# Substitutions in a minibinder against 6-carboxy-5,6,7,8-tetrahydropterin synthase

The target, 6-carboxy-5,6,7,8-tetrahydropterin synthase from Phycisphaerae: MPHYELTLLAEFSAAHQLRLPDGSMEPLHGHNWQVEACIEGSGLAVSGWLADFTVLQPQLDAIVAELHDRHLNEHPAFAHINPTTEHVARHIAERLSVGIAHGLRVGWVRVWETRRCAASYHP

The 68-residue starting binder: GVLSAEEIEESMEELIDKGYSFNKILRIMKRRLGVDNIAEAVDYLNKNLPNFQEFVAEYERRRRRRRR

Predicted starting complex, target first:
Amino acid sequence: MPHYELTLLAEFSAAHQLRLPDGSMEPLHGHNWQVEACIEGSGLAVSGWLADFTVLQPQLDAIVAELHDRHLNEHPAFAHINPTTEHVARHIAERLSVGIAHGLRVGWVRVWETRRCAASYHP
Amino acid sequence: GVLSAEEIEESMEELIDKGYSFNKILRIMKRRLGVDNIAEAVDYLNKNLPNFQEFVAEYERRRRRRRR
């Protein structure tokens, strides 16, 4: 059965401070994160598309806007968990999964902490 | 204008003493520094305010006390 993937992009700016293994905190610093979200499915509409990008993009944009210009350690999603790039990717994937239409699923979310380093979460 | 290190320090002390969340402090400093986003604001503060990380640590100490 054919399988289709749609990729959507977003970005946000935030600060975070990770707890290190020795219990100390690293210095607070910021990143401009790049986000890739993959939506998957197999059933095309009569129109020939898997899903309408103009419907999907605002869903992703709203999720990342809620992270934008924030100190992530103060965000409720990270109150009891280090705001690592891995956990950011998981948070976005989980939030996107709640809103996605039936017949579609989040295949993965990849978050680039820098131009060279990313973490991916596959539900 | 460009804020001096002393002006930045006074701003930080003022905002912390007002009891704002650190998110709000950073957003205010973003505007006062004239930068486009939080990442730039934090980078600027790290480079231009030698005791910035002491403010971060002090804020965390005060926040922990209020949660008790």

The site on the target combines strand residues (Ser13 to Ala15 and His29 to Asn32), loop residues (Gln17, Pro27, Leu28 and His68 to His71) and the helical Glu74. It is largely polar, with Leu28 as a prominent hydrophobic side chain. The binder meets it mainly with helices 2, 3 and 4.

Every structure and outcome here is computed, and none has been tested by experiment. Each round modifies the best design so far, called the parent sequence, and is compared with it.

## Round 1: F52T

Phe52, in the binder's helix 4, rests against the target's Leu28. With threonine there, the design ranks worse and the parent sequence stays. Thr52 makes no lasting contact with the target, probably because it is too short to reach the leucine that the ring covered.

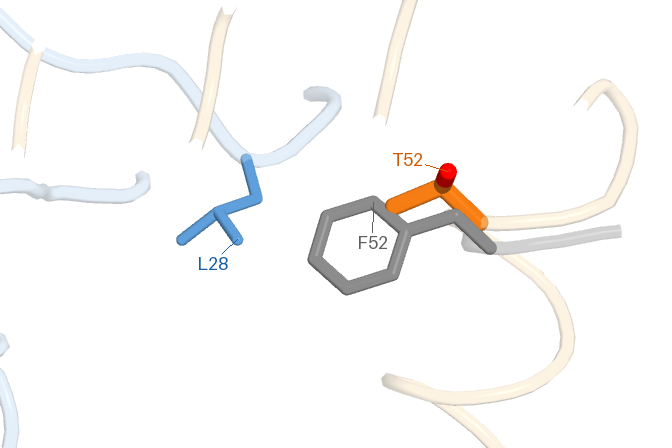
F52T beside the target's Leu28, with the old side chain in gray, the new one in orange and the target in blue. Each close-up shows one of several predicted models, with close polar atoms joined by dashes; the discussion ignores those that don't recur across predictions.

## Round 2: N23T

The binder's Asn23, in helix 2, lies against the target's Arg70 and His71. It hydrogen bonds to the His71 backbone and, through its own backbone, to Glu74.

Threonine brings a large predicted gain, and N23T enters the parent sequence. Thr23 gives up packing against His71 but keeps the other contacts and adds a side-chain hydrogen bond to Glu74. The binder's Ile38 also picks up the target's Arg70. The likely advantage is a short side chain that holds its hydroxyl just where the carboxylate can accept a bond.

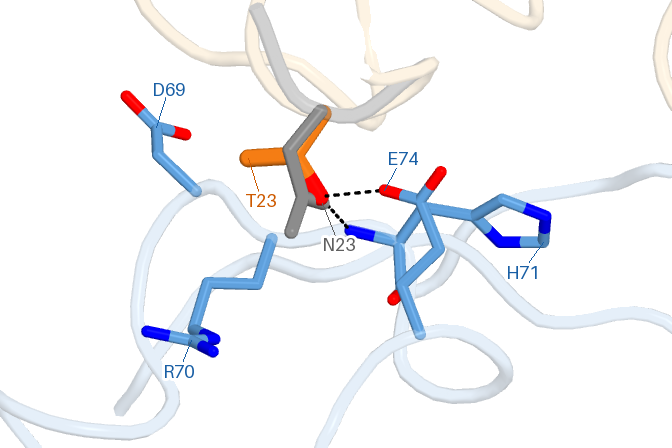
N23T with the target's Asp69, Arg70, His71 and Glu74.

## Round 3: T23V, A39N and Q53N

Thr23 ties the binder to the target's Arg70, His71 and Glu74. Ala39, in helix 3, sits on the target's Gly30 and His31, its backbone bonded to Ser13. Gln53, in helix 4, lies along the target's Pro27 and Leu28 and bonds to the Leu28 backbone.

The calculation strongly disfavors the trio, which is dropped. No reliable binding arrangement emerges. Valine lacks threonine's hydroxyl, and asparagine is bulkier than alanine but shorter than glutamine, so any of the three could contribute.

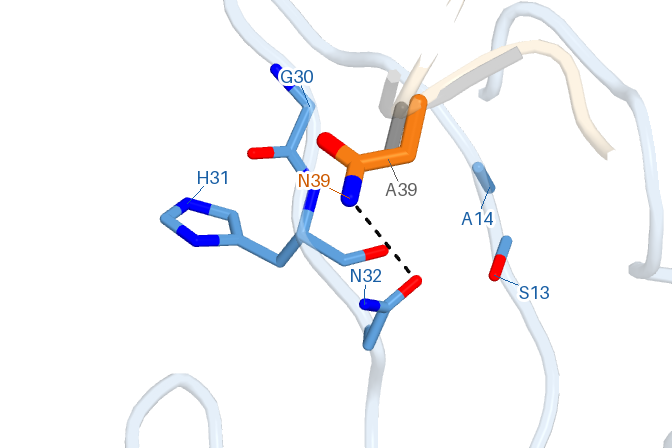
A39N with the target's Ser13, Ala14, Gly30, His31 and Asn32.

## Round 4: R67A

Arg67, in the binder's tail, has no persistent contact with the target. Trimming it to alanine leaves the ranking essentially unchanged, so the arginine stays. Ala67 is just as uninvolved.

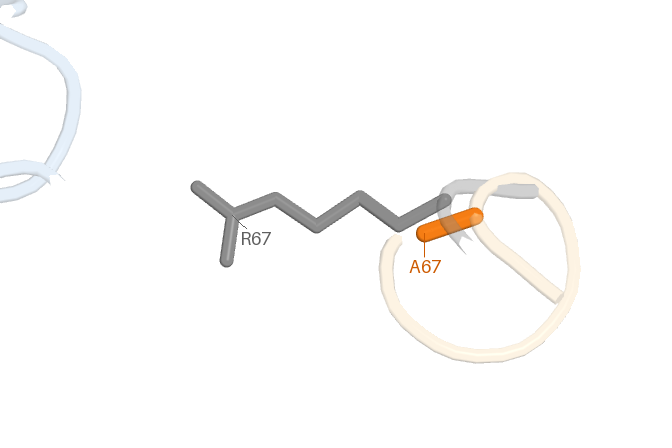
R67A, with no target residue close enough to draw.

## Round 5: S21T

Ser21, in the loop before the binder's helix 2, only grazes the target's Glu74. Threonine gives neither a predicted gain nor a loss and is not kept. It brushes Glu74 just as lightly, and a new contact between the binder's Arg27 and the target's Asp69 brings no evident benefit.

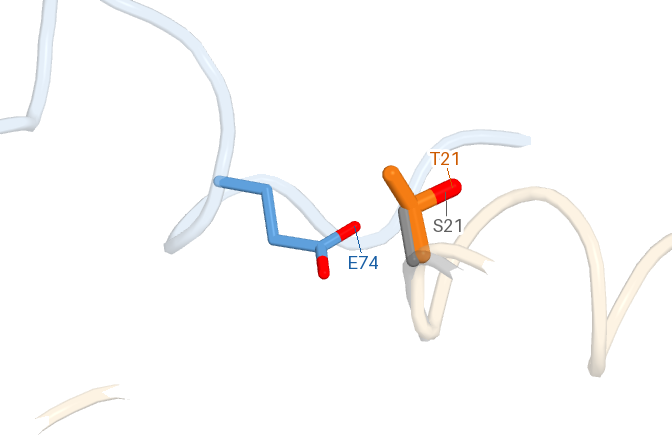
S21T next to the target's Glu74.

## Round 6: L26Q, R27K and A39M

In the binder's helix 2, Leu26 lightly touches the target's Ala15, Leu28 and His71. Its neighbor Arg27 hydrogen bonds to the backbone of the target's His68 and Asp69, despite the like charge of Arg70 nearby. Ala39 sits against the target's Ser13, Gly30 and His31.

Together the substitutions are predicted to weaken binding, and they are discarded. Gln26 bonds to the target's Arg70 backbone and Met39 reaches Asn32, but Lys27 merely leans on Asp69, without arginine's hydrogen bonds. The binder also loses its Asn37 bond to Ser13 and its Ile38 backbone bond to Asp69, although Ile38 gains a bond to Ser13. The lost bonds may outweigh the new ones, but no single substitution can be blamed.

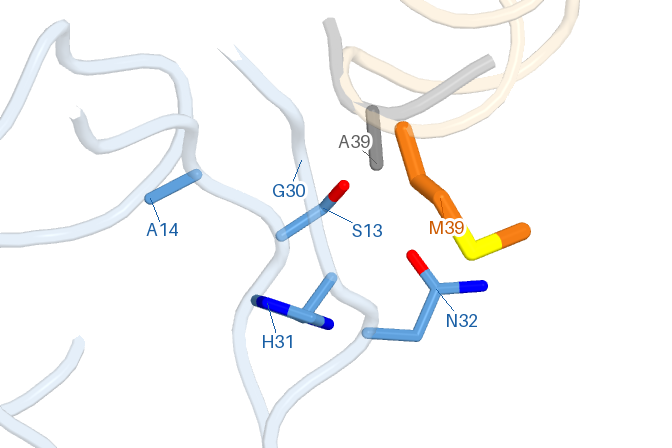
A39M with the target's Ser13, Ala14, Gly30, His31 and Asn32.

## Round 7: I38V

Ile38, at the start of the binder's helix 3, touches the target's Asp69 and Arg70 and bonds to Asp69 through its backbone. With valine the modelled interaction gets stronger, and I38V joins the parent sequence.

Val38 keeps both interactions with Asp69 and releases Arg70. Elsewhere, the binder's Arg27 settles against Asp69 and its Glu40 bonds to the target's Asn32, while Ala39 loses its backbone bond to Ser13. A smaller side chain may let the helix seat more comfortably.

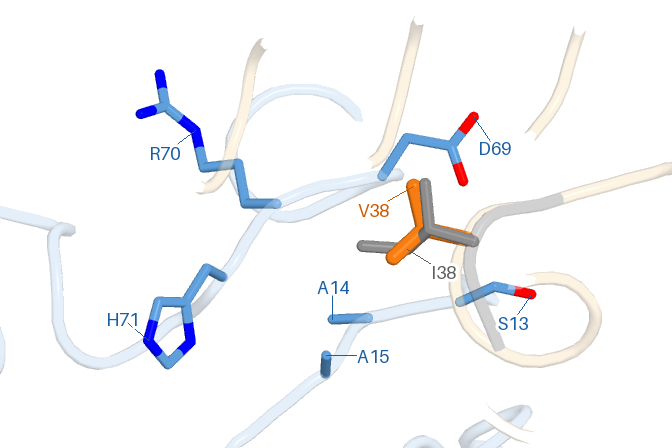
I38V with the target's Ser13, Ala14, Ala15, Asp69, Arg70 and His71.

## Round 8: E10A

Glu10, in the binder's helix 1, does not engage the target. The alanine variant ranks level with the parent sequence and is set aside. Ala10 is also out of contact, and a new touch between the binder's Val38 and the target's Ala14 makes no apparent difference.

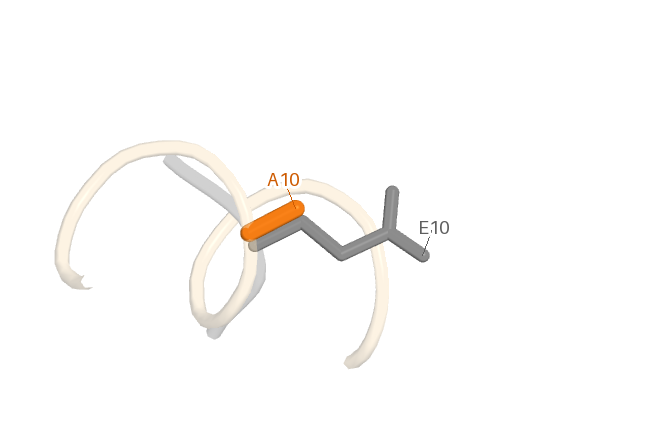
E10A, with no target residue within drawing range.

## Round 9: A39T

The binder's Ala39 now rests on the target's Gly30 and His31. The calculation has no real preference between it and threonine, so alanine remains.

Thr39 bonds to the target's Ser13 and His31 backbone and reaches Asn32. However, the binder's Asn37 and Glu40 lose their bonds to Asn32, and its Arg64 comes near the target's like-charged Arg19. The gains and losses plausibly cancel.

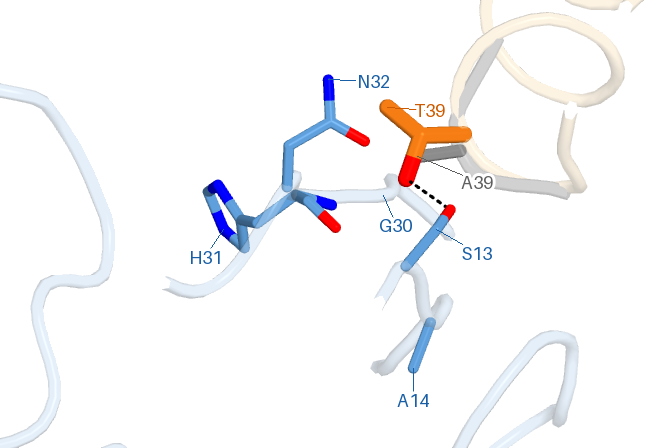
A39T with the target's Ser13, Ala14, Gly30, His31 and Asn32.

## Round 10: F22Y

Phe22, in the binder's helix 2, contacts the target's Leu28 and His71, with its backbone bonded to Glu74. Tyrosine produces a predicted loss and is not adopted. Tyr22 keeps His71 and the backbone bond, but lies against Glu74 in place of Leu28. The added hydroxyl may suit the leucine's nonpolar surroundings poorly.

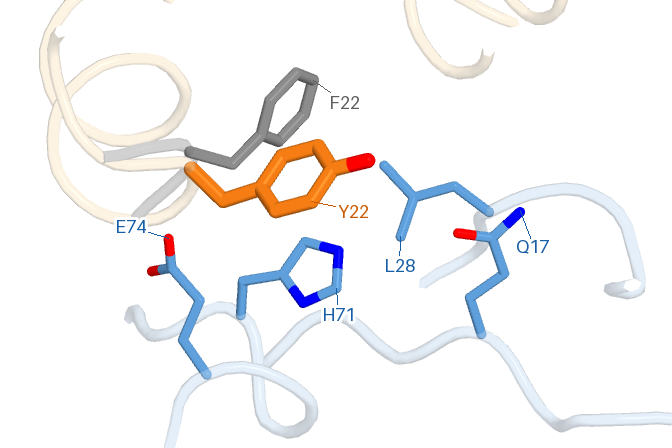
F22Y with the target's Gln17, Leu28, His71 and Glu74.

## Round 11: S21T, F22M and Y59H

All three binder positions lie near the target's Glu74. Ser21 skims it, Phe22 bonds to it through the backbone while touching Leu28 and His71, and Tyr59 hydrogen bonds to it from helix 4.

This combination ranks better and becomes the parent sequence. Met22 preserves the phenylalanine's contacts, including Leu28, while Thr21 and His59 only brush Glu74. Flexible, nonpolar methionine may fit more easily than a ring, but the contacts alone do not explain the gain. S21T was neutral in an earlier parent sequence, which points toward the other two substitutions without separating them.

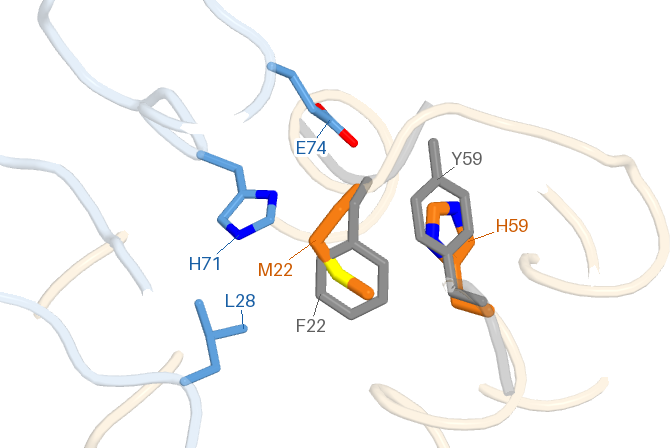
F22M and Y59H with the target's Leu28, His71 and Glu74.

## Round 12: T23H

The binder's Thr23 touches the target's Arg70 and hydrogen bonds to Glu74 and the His71 backbone. Histidine ranks far worse, so threonine stays.

His23 bonds to the target's Asp69 backbone, but the His71 bond and the side-chain bond to Glu74 disappear. The binder's Arg27 also loses its hold on His68 and Asp69. The ring seems too large to stand in for the hydroxyl, and it may displace the arginine.

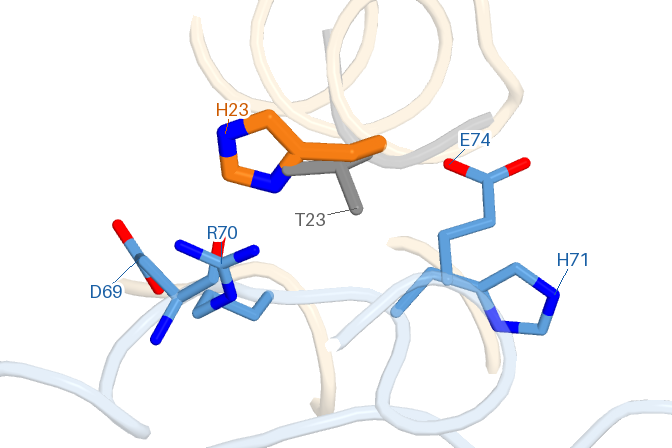
T23H with the target's Asp69, Arg70, His71 and Glu74.

## Round 13: L49M

Leu49 occupies a binder loop outside the interface. Methionine leaves predicted binding about where it was and is not carried forward. Met49 finds no target partner either.

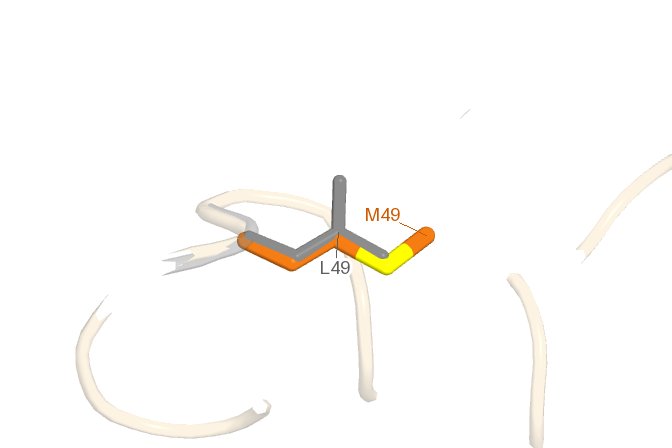
L49M, with no target residue near enough to show.

## Round 14: E40R

Glu40, in the binder's helix 3, makes only glancing contact with the target's Asn32 in this parent sequence. Arginine causes a large predicted loss and is rejected. The model can no longer place the binder with confidence. So light a contact does not explain this, though reversing the charge might disturb the local electrostatics or the helix itself.

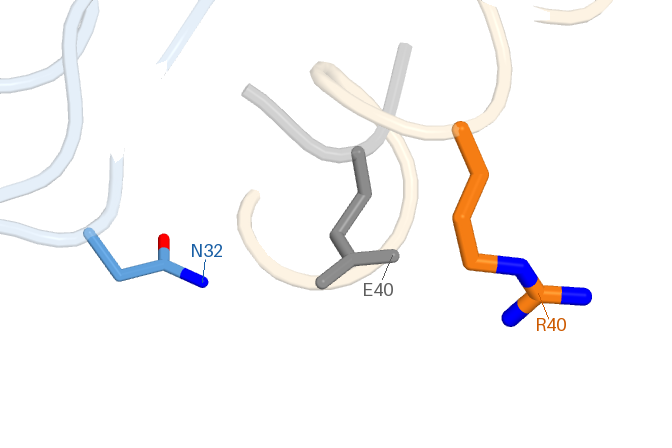
E40R near the target's Asn32, with the variant laid onto the earlier design's pose.

## Round 15: R27I, N37A and N46P

Each of these binder residues hydrogen bonds to the target: Arg27 to the His68 and Asp69 backbone, the loop residue Asn37 to Ser13 and Asn32, and Asn46, in helix 3, to the Leu28 backbone.

The set is heavily disfavored by the calculation, and the parent sequence stands. No dependable complex is predicted. None of the new side chains can hydrogen bond, and proline may also distort the helix, but their separate effects are unknown.

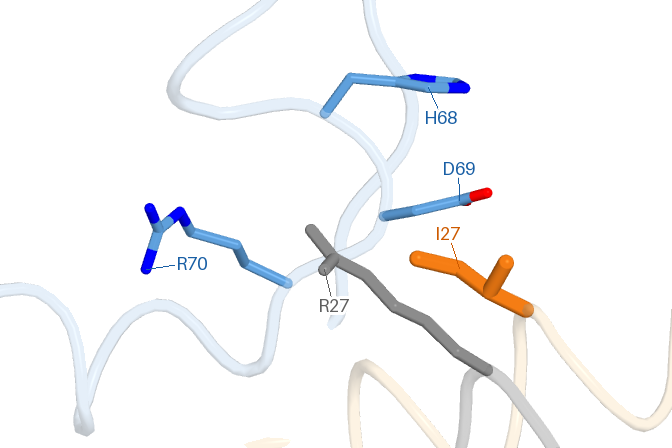
R27I with the target's His68, Asp69 and Arg70, the variant laid onto the earlier design's pose.

## Round 16: E60R

Glu60, in the binder's helix 4, has no regular partner on the target. With arginine the modelled interaction is about as strong as before, and the substitution is left behind. Arg60 reaches the target's Met25 but also approaches Arg19, so repulsion may offset the added packing.

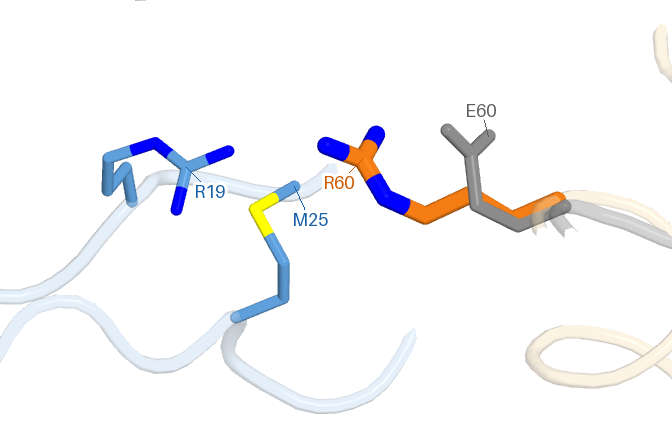
E60R with the target's Arg19 and Met25.

## Round 17: Y44H

Tyr44 belongs to the binder's helix 3 but stays clear of the target. Histidine hardly moves the ranking, so tyrosine is retained. His44 remains outside the interface too.

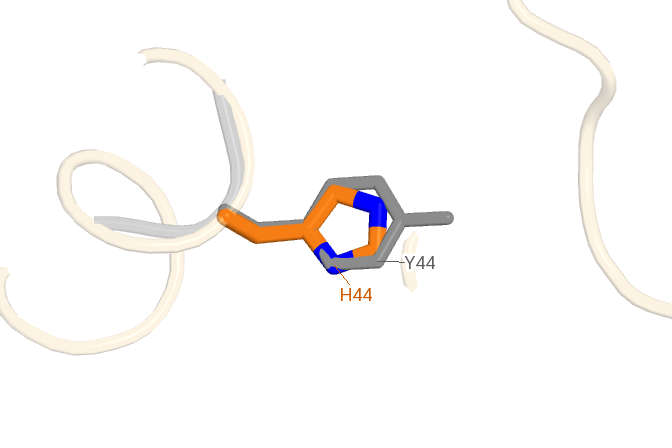
Y44H, with no target residue close enough to appear.

## Round 18: L49M, E60R and R63M

None of the binder's Leu49, Glu60 and Arg63 holds a contact with the target. Replacing all three yields no appreciable predicted change, and none is kept. Arg60 again lies by the target's Met25 and Arg19, while both methionines stay unengaged.

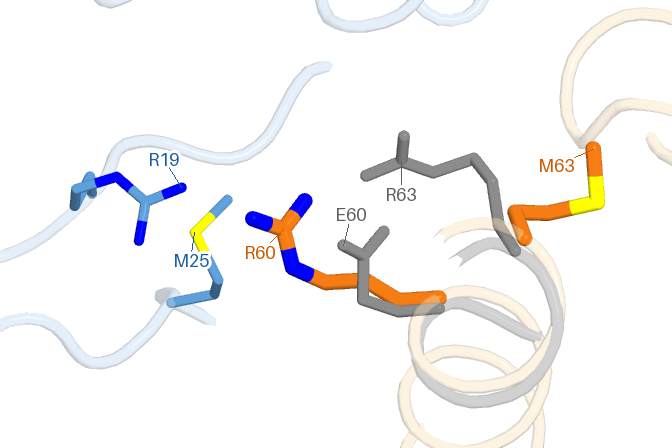
E60R and R63M with the target's Arg19 and Met25.

## Round 19: V2R, S11A and E60R

Val2 near the binder's N-terminus, Ser11 in helix 1 and Glu60 all lack lasting target contacts. The variant ranks about the same as the parent sequence, which is retained. Only Arg60 reaches the target, once more pairing Met25 contact with an unfavorable approach to Arg19.

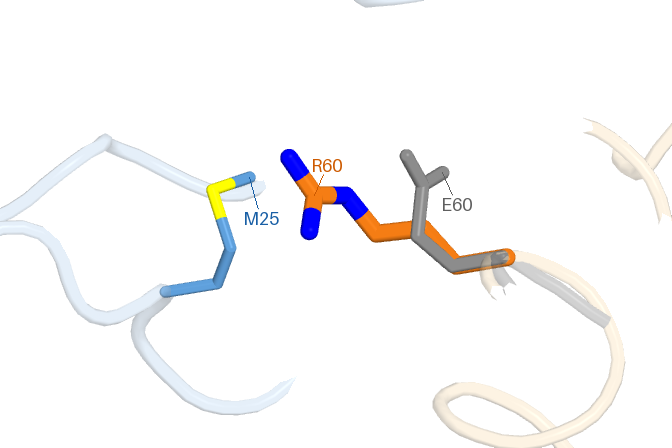
E60R beside the target's Met25.

## The final design

The best design is the parent sequence from round 11: GVLSAEEIEESMEELIDKGYTMTKILRIMKRRLGVDNVAEAVDYLNKNLPNFQEFVAEHERRRRRRRR

It carries S21T, F22M, N23T, I38V and Y59H, ranks far better than the starting binder, and has a confidently predicted interface.

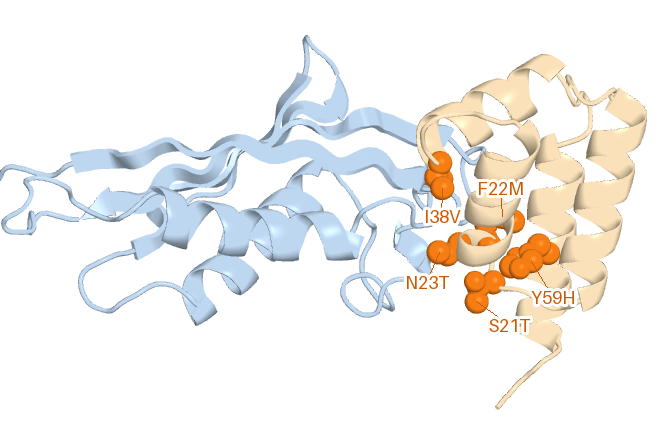
The final complex, with the target in pale blue, the binder in pale orange and the side chains that differ from the start as orange spheres.

## What this target wants from a binder

The predictions favor nonpolar cover for the target's Leu28, supplied by the binder's Met22, Leu26, Val42, Phe52 and Val56. Position 52 does better with a large hydrophobic side chain than with threonine, and position 22 accepts phenylalanine or methionine more readily than tyrosine.

Along the target's His68 to Glu74, they favor well-placed hydrogen bonds and compact side chains. The clearest preference is threonine at binder position 23, bonding to Glu74 and the His71 backbone, where asparagine and histidine rank far lower. Valine is preferred to isoleucine at position 38, next to the target's Asp69.

The binder's other polar contacts come from Arg27 to the target's His68 and Asp69 backbone, Lys30 in a salt bridge with Asp69, Asn37 to Ser13 and Asn32, and Asn46 and Gln53 to the Leu28 backbone. These look worth preserving, although none was changed alone. Binder position 39, over the target's Gly30 and His31, accepts alanine or threonine.

The calculation argues against arginine at binder position 40 and against removing several hydrogen-bonding side chains at once. It finds little to gain from the substitutions tried in helix 1, at the termini or at other positions away from the site.